Side chains at the interface of a minibinder and a NUDIX hydrolase

The starting design was a 74-residue minibinder with a leading loop and two helices, set against a NUDIX hydrolase from Pikeienuella.

Target sequence: MFRRVRLIFARAIAALGPVATRQAGALCWRHGAAGVEILLITTRRSGRWTPPKGGLMKGRTNAECAAIEAWEEAGVRGEVASAALGAYATLKSRKNGGWIKLSVEVYPLRVTEMEPRFPEHGERTLRWFPRAAAAHAVREGALRRMILGFTP

Starting binder: DLDGLRNAKGKKVETFEDYVDYVKEQIKDFLDKHGETLGLNLPNPDDMTPAQLREASKEIVKAIDEYEAAQAAQ

Predicted starting complex, target first:
Amino acid sequence: MFRRVRLIFARAIAALGPVATRQAGALCWRHGAAGVEILLITTRRSGRWTPPKGGLMKGRTNAECAAIEAWEEAGVRGEVASAALGAYATLKSRKNGGWIKLSVEVYPLRVTEMEPRFPEHGERTLRWFPRAAAAHAVREGALRRMILGFTP
Amino acid sequence: DLDGLRNAKGKKVETFEDYVDYVKEQIKDFLDKHGETLGLNLPNPDDMTPAQLREASKEIVKAIDEYEAAQAAQ
Repeated sequence: MFRRVRLIFARAIAALGPVATRQAGALCWRHGAAGVEILLITTRRSGRWTPPKGGLMKGRTNAECAAIEAWEEAGVRGEVASAALGAYATLKSRKNGGWIKLSVEVYPLRVTEMEPRFPEHGERTLRWFPRAAAAHAVREGALRRMILGFTP
Repeated sequence: DLDGLRNAKGKKVETFEDYVDYVKEQIKDFLDKHGETLGLNLPNPDDMTPAQLREASKEIVKAIDEYEAAQAAQ
């Protein structure tokens, strides 16, 4: 009788727990005709706008991980800042069902090159947004505030 | 990414904040339907923090498990 609803609450126990893992993300930016522009990509499943982001790598700084993810997911290269703007919380699907809590540290990356071929080409939609529009496009409050407050 | 999860209004649950609201809805619905039967006396989840919602979820799972164990013993 309670099997399904019990699973809902078991999953909530896991997802509302402490941060399970950390990631690094790149706030990819450029000077556009009307000011600062931000590159966002879509998530694979829900199609939400997000910065490129991924897991941390042994032997690399978090800023370097962010830059690698920007290349792998968005085909961009540039100058990544060594200091994070901040972090935001999100959830990641587990392979066996349910969700875990992530913290994504966000590093500004000034885009200097865009490559037509890159590891994840064709897997995501990429779009440049004016800064205010980028802030509107993301759903996470902490991420929105980072975008609005970003001054290169 | 919370692909496929929707709230009571049919909207996608996309952010951590959406998920927190989803859990509040699930606790309210569960307490409305089963709270008396399971002897649960929990505060209104609308005012709970994520940590408090986690603890409430643990209490609900415990109550379900105890109820089902008692039923199996009869």

The binder's helices lay along a target helix presenting Phe9, Ala12, Ile13 and Leu16, and also covered the target's nearby Phe2. The binder's loop reached toward the target's strands, around Arg48, Leu91 and Trp99, and to its loop residue Arg139. All structures and effects on binding described here came from computation, with no experiment behind them. Each round made substitutions in the parent, the best binder up to that point.

1. The first round changed Tyr22 to Met and Glu68 to Asp. Tyr22 had grazed the target's Ile8, while Glu68 had rested against its Phe2. Predicted binding was essentially unchanged, and the parent stayed. Met22 found no lasting partner, and the shorter Asp68 only brushed the target's Met1 and Phe2, so neither original contact seemed essential here.

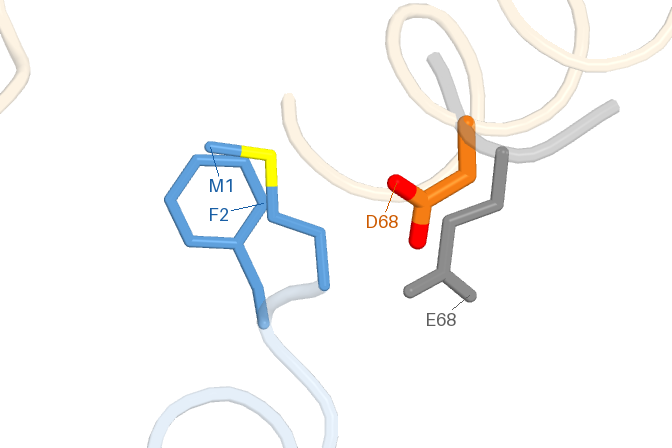
Glu68 to Asp near the target's Met1 and Phe2, with the old side chain gray, the new one orange and target residues blue. The close-ups each come from a single predicted structure, whose polar contacts are dashed; only those that persist from model to model count as bonds in the text.

2. Glu14 to Tyr came with Pro50 to Gln. Glu14 had lain against the target's Arg48 and formed a salt bridge with Arg139; Pro50 had skimmed target Leu16. The pair ranked level with the parent and was dropped. Tyr14 kept the Arg48 contact without the bridge, while Gln50 hydrogen-bonded to the Leu16 backbone. A loss and a gain may have cancelled.

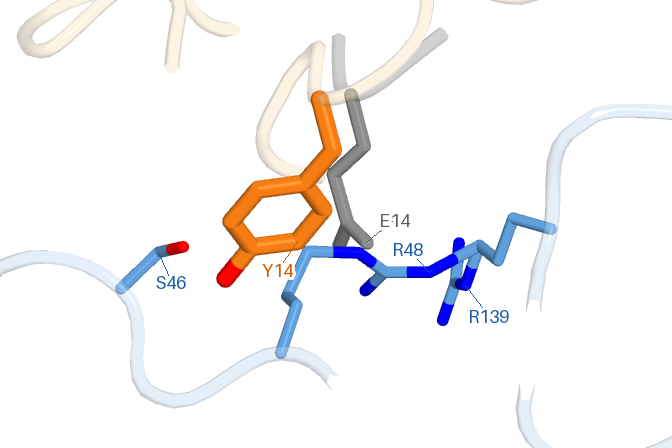
Glu14 to Tyr, with the target's Ser46, Arg48 and Arg139.

3. Next came Asp1 to Ile and Lys58 to Leu. Asp1 had hydrogen-bonded to the target's Ser46 and Ser93, and Lys58 had touched its Ile13. The modelled interaction held steady, leaving the parent in place. Ile1 traded Ser46 for the target's Thr43, Arg48 and a backbone hydrogen bond with Leu91. Leu58 still met Ile13, suggesting that this contact needed only a hydrocarbon surface.

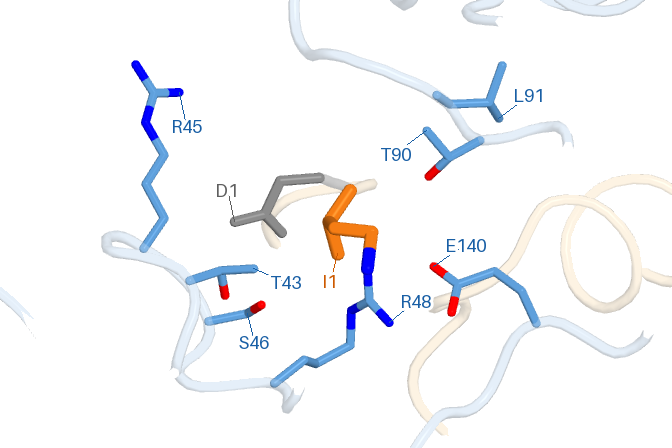
Asp1 to Ile, with target residues including Thr43, Ser46, Arg48 and Leu91.

4. Asp3 to Glu and Glu25 to Lys altered residues with no persistent hold on the target. They were predicted to be harmless but brought no advance, and were not kept. Lys25 stayed clear of the target, and Glu3 formed a salt bridge with its Arg45. Exposed bridges often yield little, because water already solvates both charges well.

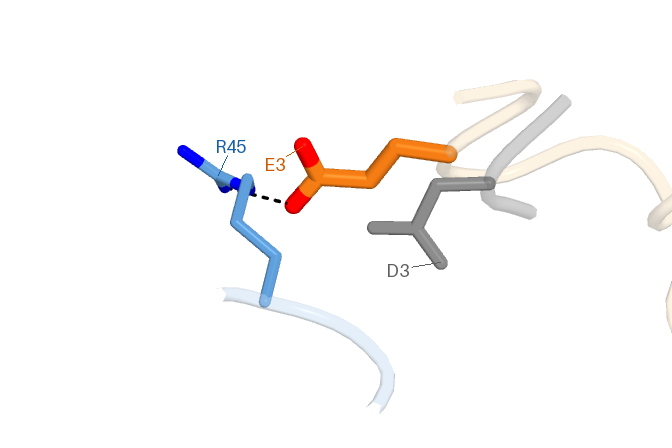
Asp3 to Glu beside the target's Arg45.

5. Val61 to Tyr was paired with Glu68 to Lys. Val61 had contacted the target's Arg6 and Phe9, and Glu68 its Phe2. The ranking hardly moved, so the parent remained. Tyr61 hydrogen-bonded to Arg6 and reached target Ala10 and Ile13. However, Lys68 brought a positive charge near Arg6 and the binder's Asp1 lost its hydrogen bonds, possibly offsetting any benefit.

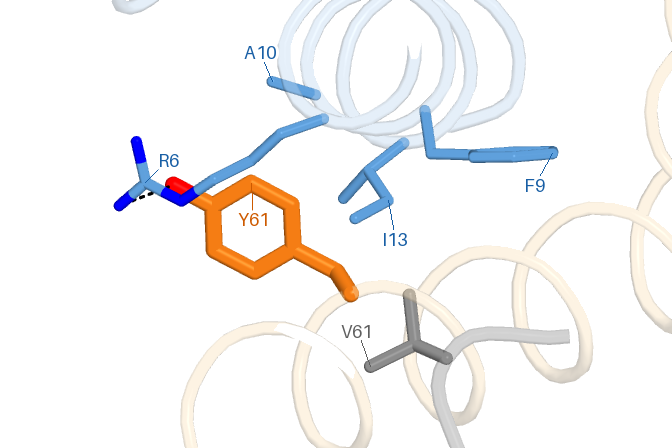
Val61 to Tyr among the target's Arg6, Phe9, Ala10 and Ile13.

6. This round took Asp1 to Thr and Leu5 to Ile. Asp1 had bonded to the target's Ser46 and Ser93, and Leu5 had leaned on its Trp99. With no predicted gain or loss, the parent was retained. Ile5 preserved the Trp99 contact, and Thr1 kept only the backbone hydrogen bond to Ser93. As in round 3, the Ser46 bonds appeared dispensable.

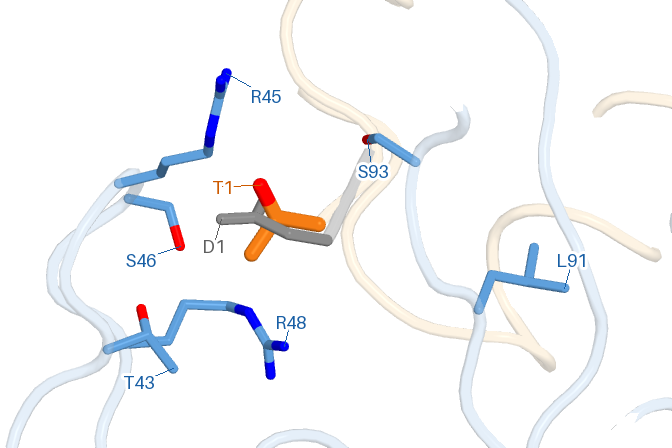
Asp1 to Thr, with target residues including Ser46, Leu91 and Ser93.

7. Ile60 to Asp was a single substitution in the second helix, where Ile60 had sat against the target's Phe9. Predicted binding was far weaker, and the variant was discarded. It could not be placed on the target with confidence, so its contacts were unknown. Burying a carboxylate beside an aromatic ring is costly, and the change may also have disturbed the binder's own core.

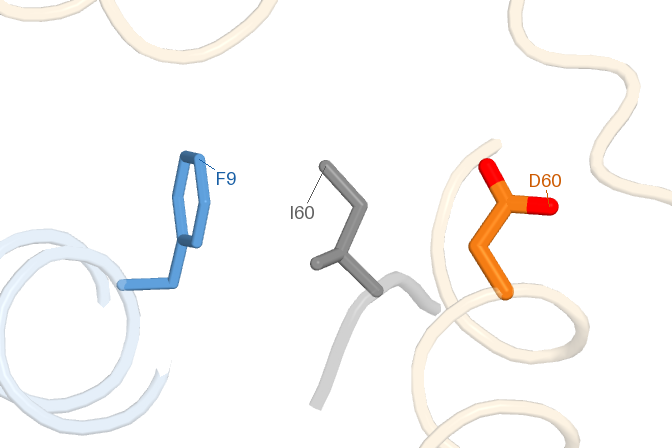
Ile60 to Asp beside the target's Phe9, with the variant overlaid on the parent's pose.

8. Lys12 to Pro accompanied Gln26 to Glu. Lys12 had no regular target partner, whereas Gln26 had lain over the target's Ile8 and Phe9. The pair ranked better and became the parent. Both positions kept their earlier contact patterns, but elsewhere the binder's Asp3 and Asp18 formed salt bridges with target Arg45 and Arg139, respectively. Proline may have stiffened the loop, or the more negative charge may have suited this arginine-rich target; the round could not separate these effects.

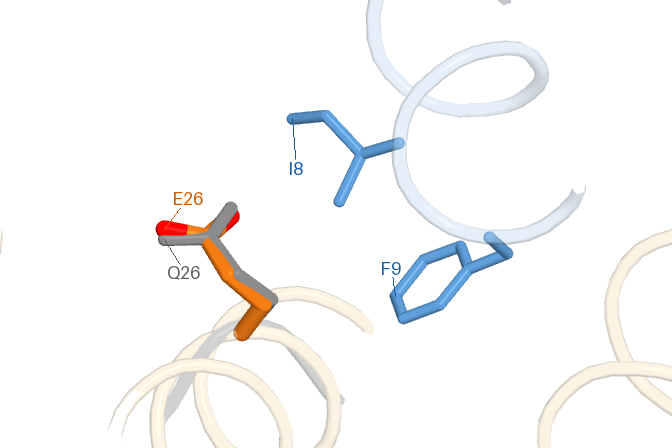
Gln26 to Glu, with the target's Ile8 and Phe9.

9. Glu14 to Asp and Val61 to Ile were conservative substitutions. Glu14 had engaged the target's Arg48 and Arg139, and Val61 its Arg6 and Phe9. The modelled interaction was about as strong as before, and neither was adopted. Asp14 kept both partners, salt bridge included, while Ile61 touched Phe9 and target Ala10. Both sites apparently allowed a small change in size.

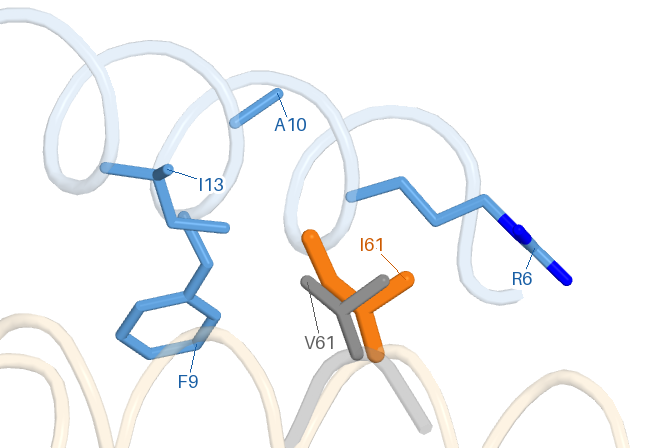
Val61 to Ile, with the target's Arg6, Phe9, Ala10 and Ile13.

10. Leu2 to Tyr changed a loop residue that had nestled against the target's Leu91 and Trp99. It was predicted to be harmful and was rejected. Tyr2 made no lasting contact and the binder settled differently, with its Leu5 leaving target Trp99 and its Glu14 leaving target Arg48. The larger ring probably did not fit where leucine had.

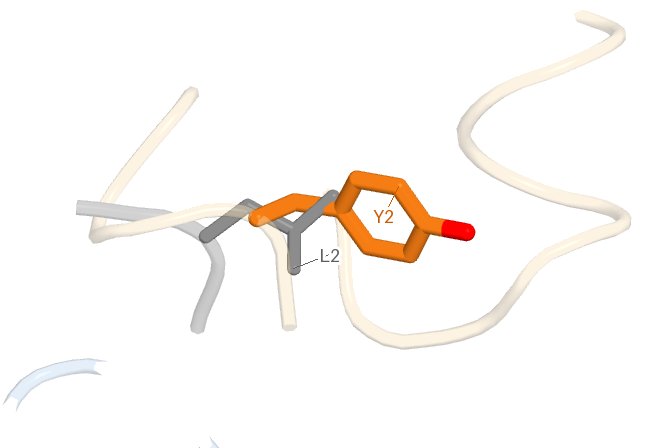
Leu2 to Tyr, with the parent overlaid on the new pose and no target residue near enough to draw.

11. Tyr19 to Leu was tried with His34 to Met. Tyr19 had hydrogen-bonded to the backbone of the target's Ala12 and touched Ala15, Leu16, Leu91 and Trp99; His34 had met target Phe2. The modelled interaction got stronger, and both were carried forward. Leu19 gave up Ala12 but kept the other nonpolar contacts, and Met34 stayed on Phe2. The binder's loop rearranged: Val13 lay against target Trp99 and bonded to it through the backbone, Glu14 hydrogen-bonded to target Ser46, and Leu2 let go of Leu91 and Trp99. The smaller leucine may have made room for this, although methionine could equally have helped by suiting Phe2.

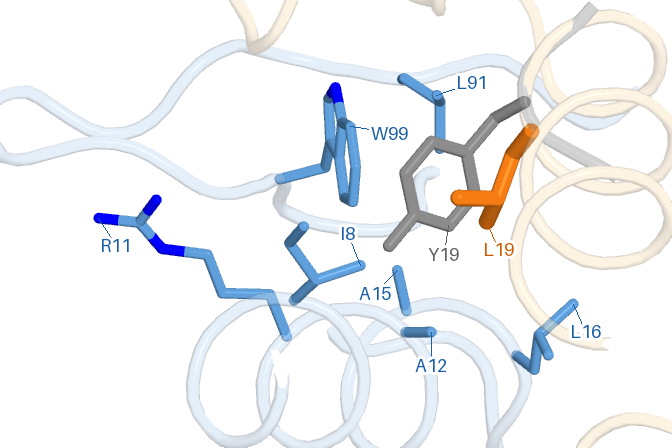
Tyr19 to Leu, with target residues including Ala12, Ala15, Leu16, Leu91 and Trp99.

12. Glu17 to Gln and Asp65 to Gln each replaced an acid with an amide. In the parent, Glu17 had hydrogen-bonded to the backbone of the target's Gly141, and Asp65 had formed a salt bridge with its Arg6. A large predicted loss followed, and the parent stood. Neither glutamine held the target, the binder moved, and its Leu5 and Val13 came off target Trp99. The acids may have anchored opposite ends of the interface, though their separate shares were unresolved.

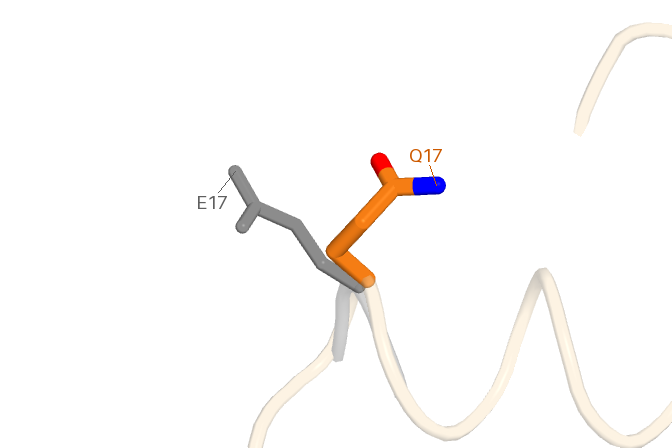
Glu17 to Gln, with the parent superposed on the new pose and no target residue within drawing range.

13. Leu5 to Asn put a polar group where leucine had touched the target's Trp99. Predicted binding was stronger, and this became the parent. Asn5 kept that contact, added target Gly97, and hydrogen-bonded to target Ser93 and the Gly98 backbone. Its amide probably satisfied polar groups that neither leucine nor isoleucine could. Farther away, the binder's Glu68 gained a salt bridge with target Arg6, while its Val61 lost contact.

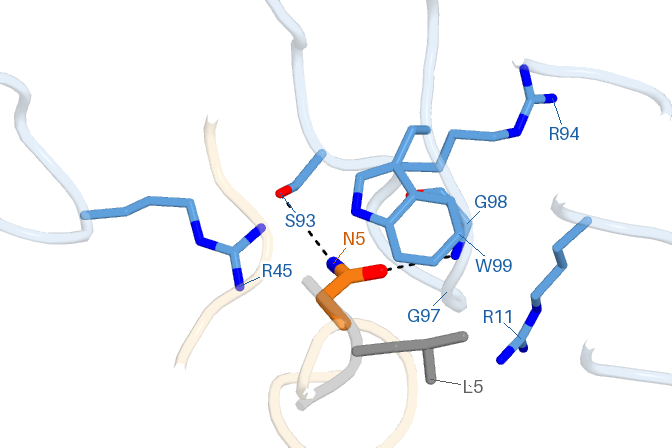
Leu5 to Asn, with target residues including Ser93, Gly97, Gly98 and Trp99.

14. Glu17 to Thr, made alone, altered the residue bonded to the target's Gly141 backbone. The variant ranked worse and was set aside. Thr17 had no steady partner. Since glutamine had also missed this bond, the site probably favored a carboxylate with glutamate's reach, charged groups being especially good hydrogen-bond acceptors.

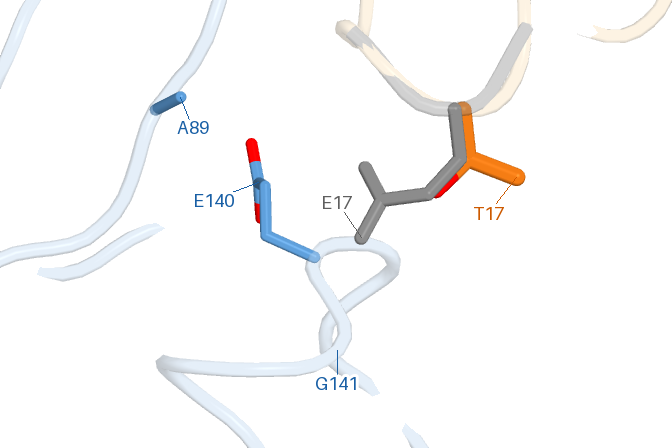
Glu17 to Thr near the target's Ala89, Glu140 and Gly141.

15. Gly4 to Arg added a long side chain where the loop had only brushed the target's Arg11. The prediction was neutral, and the parent was kept. Arg4 merely skimmed target Lys95, suggesting a position that faced mostly solvent.

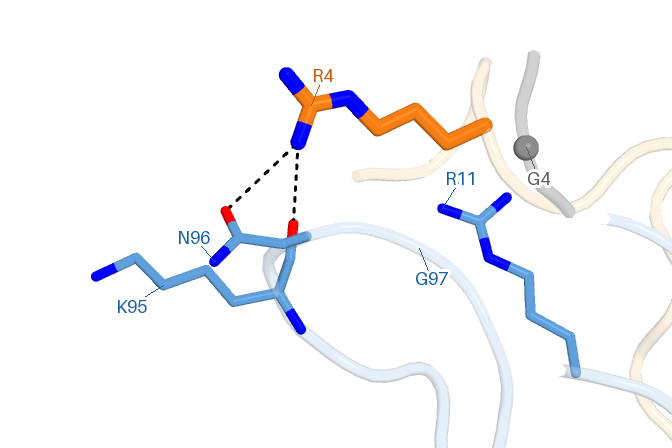
Gly4 to Arg, with the target's Arg11, Lys95, Asn96 and Gly97.

16. Glu14 to Leu was combined with Ile60 to Phe. Glu14 had engaged the target's Ser46, Arg48 and Arg139, and Ile60 its Phe9. The modelled interaction became much weaker, so both were abandoned. Leu14 touched Ser46 and Arg48 but lost the hydrogen bond and salt bridge, and the binder's Asn5 lost its bond to target Ser93. Phe60 still met Phe9, though its bulk may have strained the helices. Either could have been responsible: round 2 had tolerated losing the bridge, but in an earlier parent.

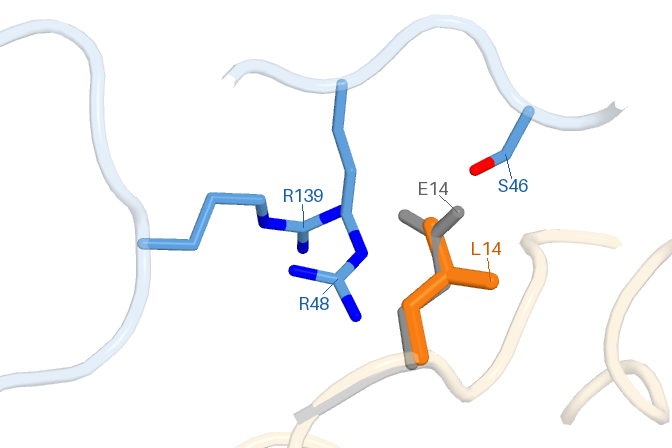
Glu14 to Leu, with the target's Ser46, Arg48 and Arg139.

17. Phe16 to Ala came with Glu68 to Asp. Phe16 had contacted the target's Leu16, Ala89 and Lys101; Glu68 had touched its Phe2 and bridged to Arg6. Predicted binding weakened, and the parent was unchanged. Ala16 only grazed target Leu91, and Asp68 lost the bridge and hardly reached Phe2. Removing the ring probably left a gap. Asp68 had been tolerated in round 1, but there had been no bridge to lose then, so it could have contributed here.

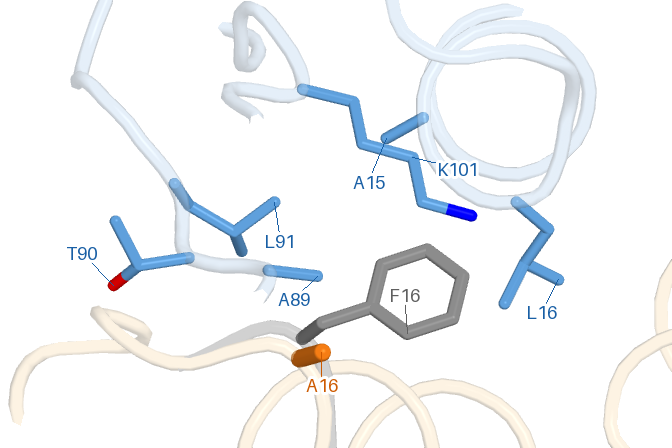
Phe16 to Ala, with target residues including Leu16, Ala89, Leu91 and Lys101.

The best design overall came from round 13 and carried Leu5 to Asn, Lys12 to Pro, Tyr19 to Leu, Gln26 to Glu and His34 to Met. It ranked far better than the start, with a confidently predicted interface.

Final binder: DLDGNRNAKGKPVETFEDLVDYVKEEIKDFLDKMGETLGLNLPNPDDMTPAQLREASKEIVKAIDEYEAAQAAQ

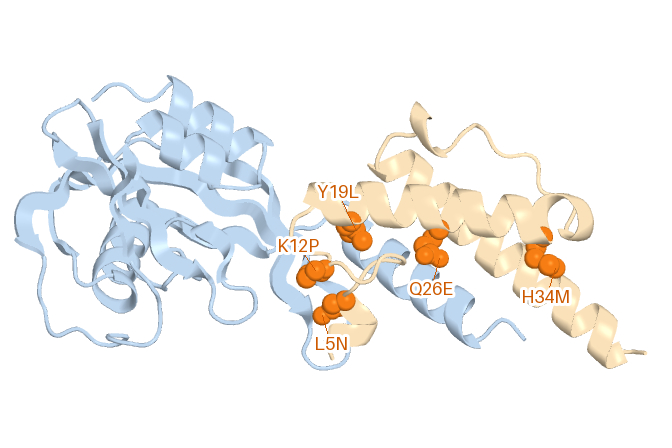
The final complex, with the target pale blue, the binder pale orange and side chains that differ from the start as orange spheres.

The predictions favored a nonpolar center with well-placed polar groups around it. The binder's Phe16, Leu19 and Val23 covered the target's Leu16 and its surroundings; Ile27, Phe30 and Ile60 covered target Phe9; and Phe30, Met34, Ile64 and Tyr67 surrounded target Phe2. Many of these were never varied, so their roles were inferred from contacts. Among the polar groups, the clearest preferences were for binder Asn5 beside target Ser93 and Gly98, and binder Glu17 at the target's Gly141 backbone. Less directly, the predictions supported acids at binder positions 14 and 18 facing target Arg139, and at 65 and 68 facing target Arg6, along with backbone bonding from binder Val13 to target Trp99.

Binder positions 1, 3, 4, 25, 58 and 61 appeared permissive. The predictions argued against aspartate at 60, tyrosine at 2 and threonine at 17. From paired substitutions only, they also cautioned against shrinking Phe16, enlarging Ile60, or stripping the charge from Glu14 or Asp65.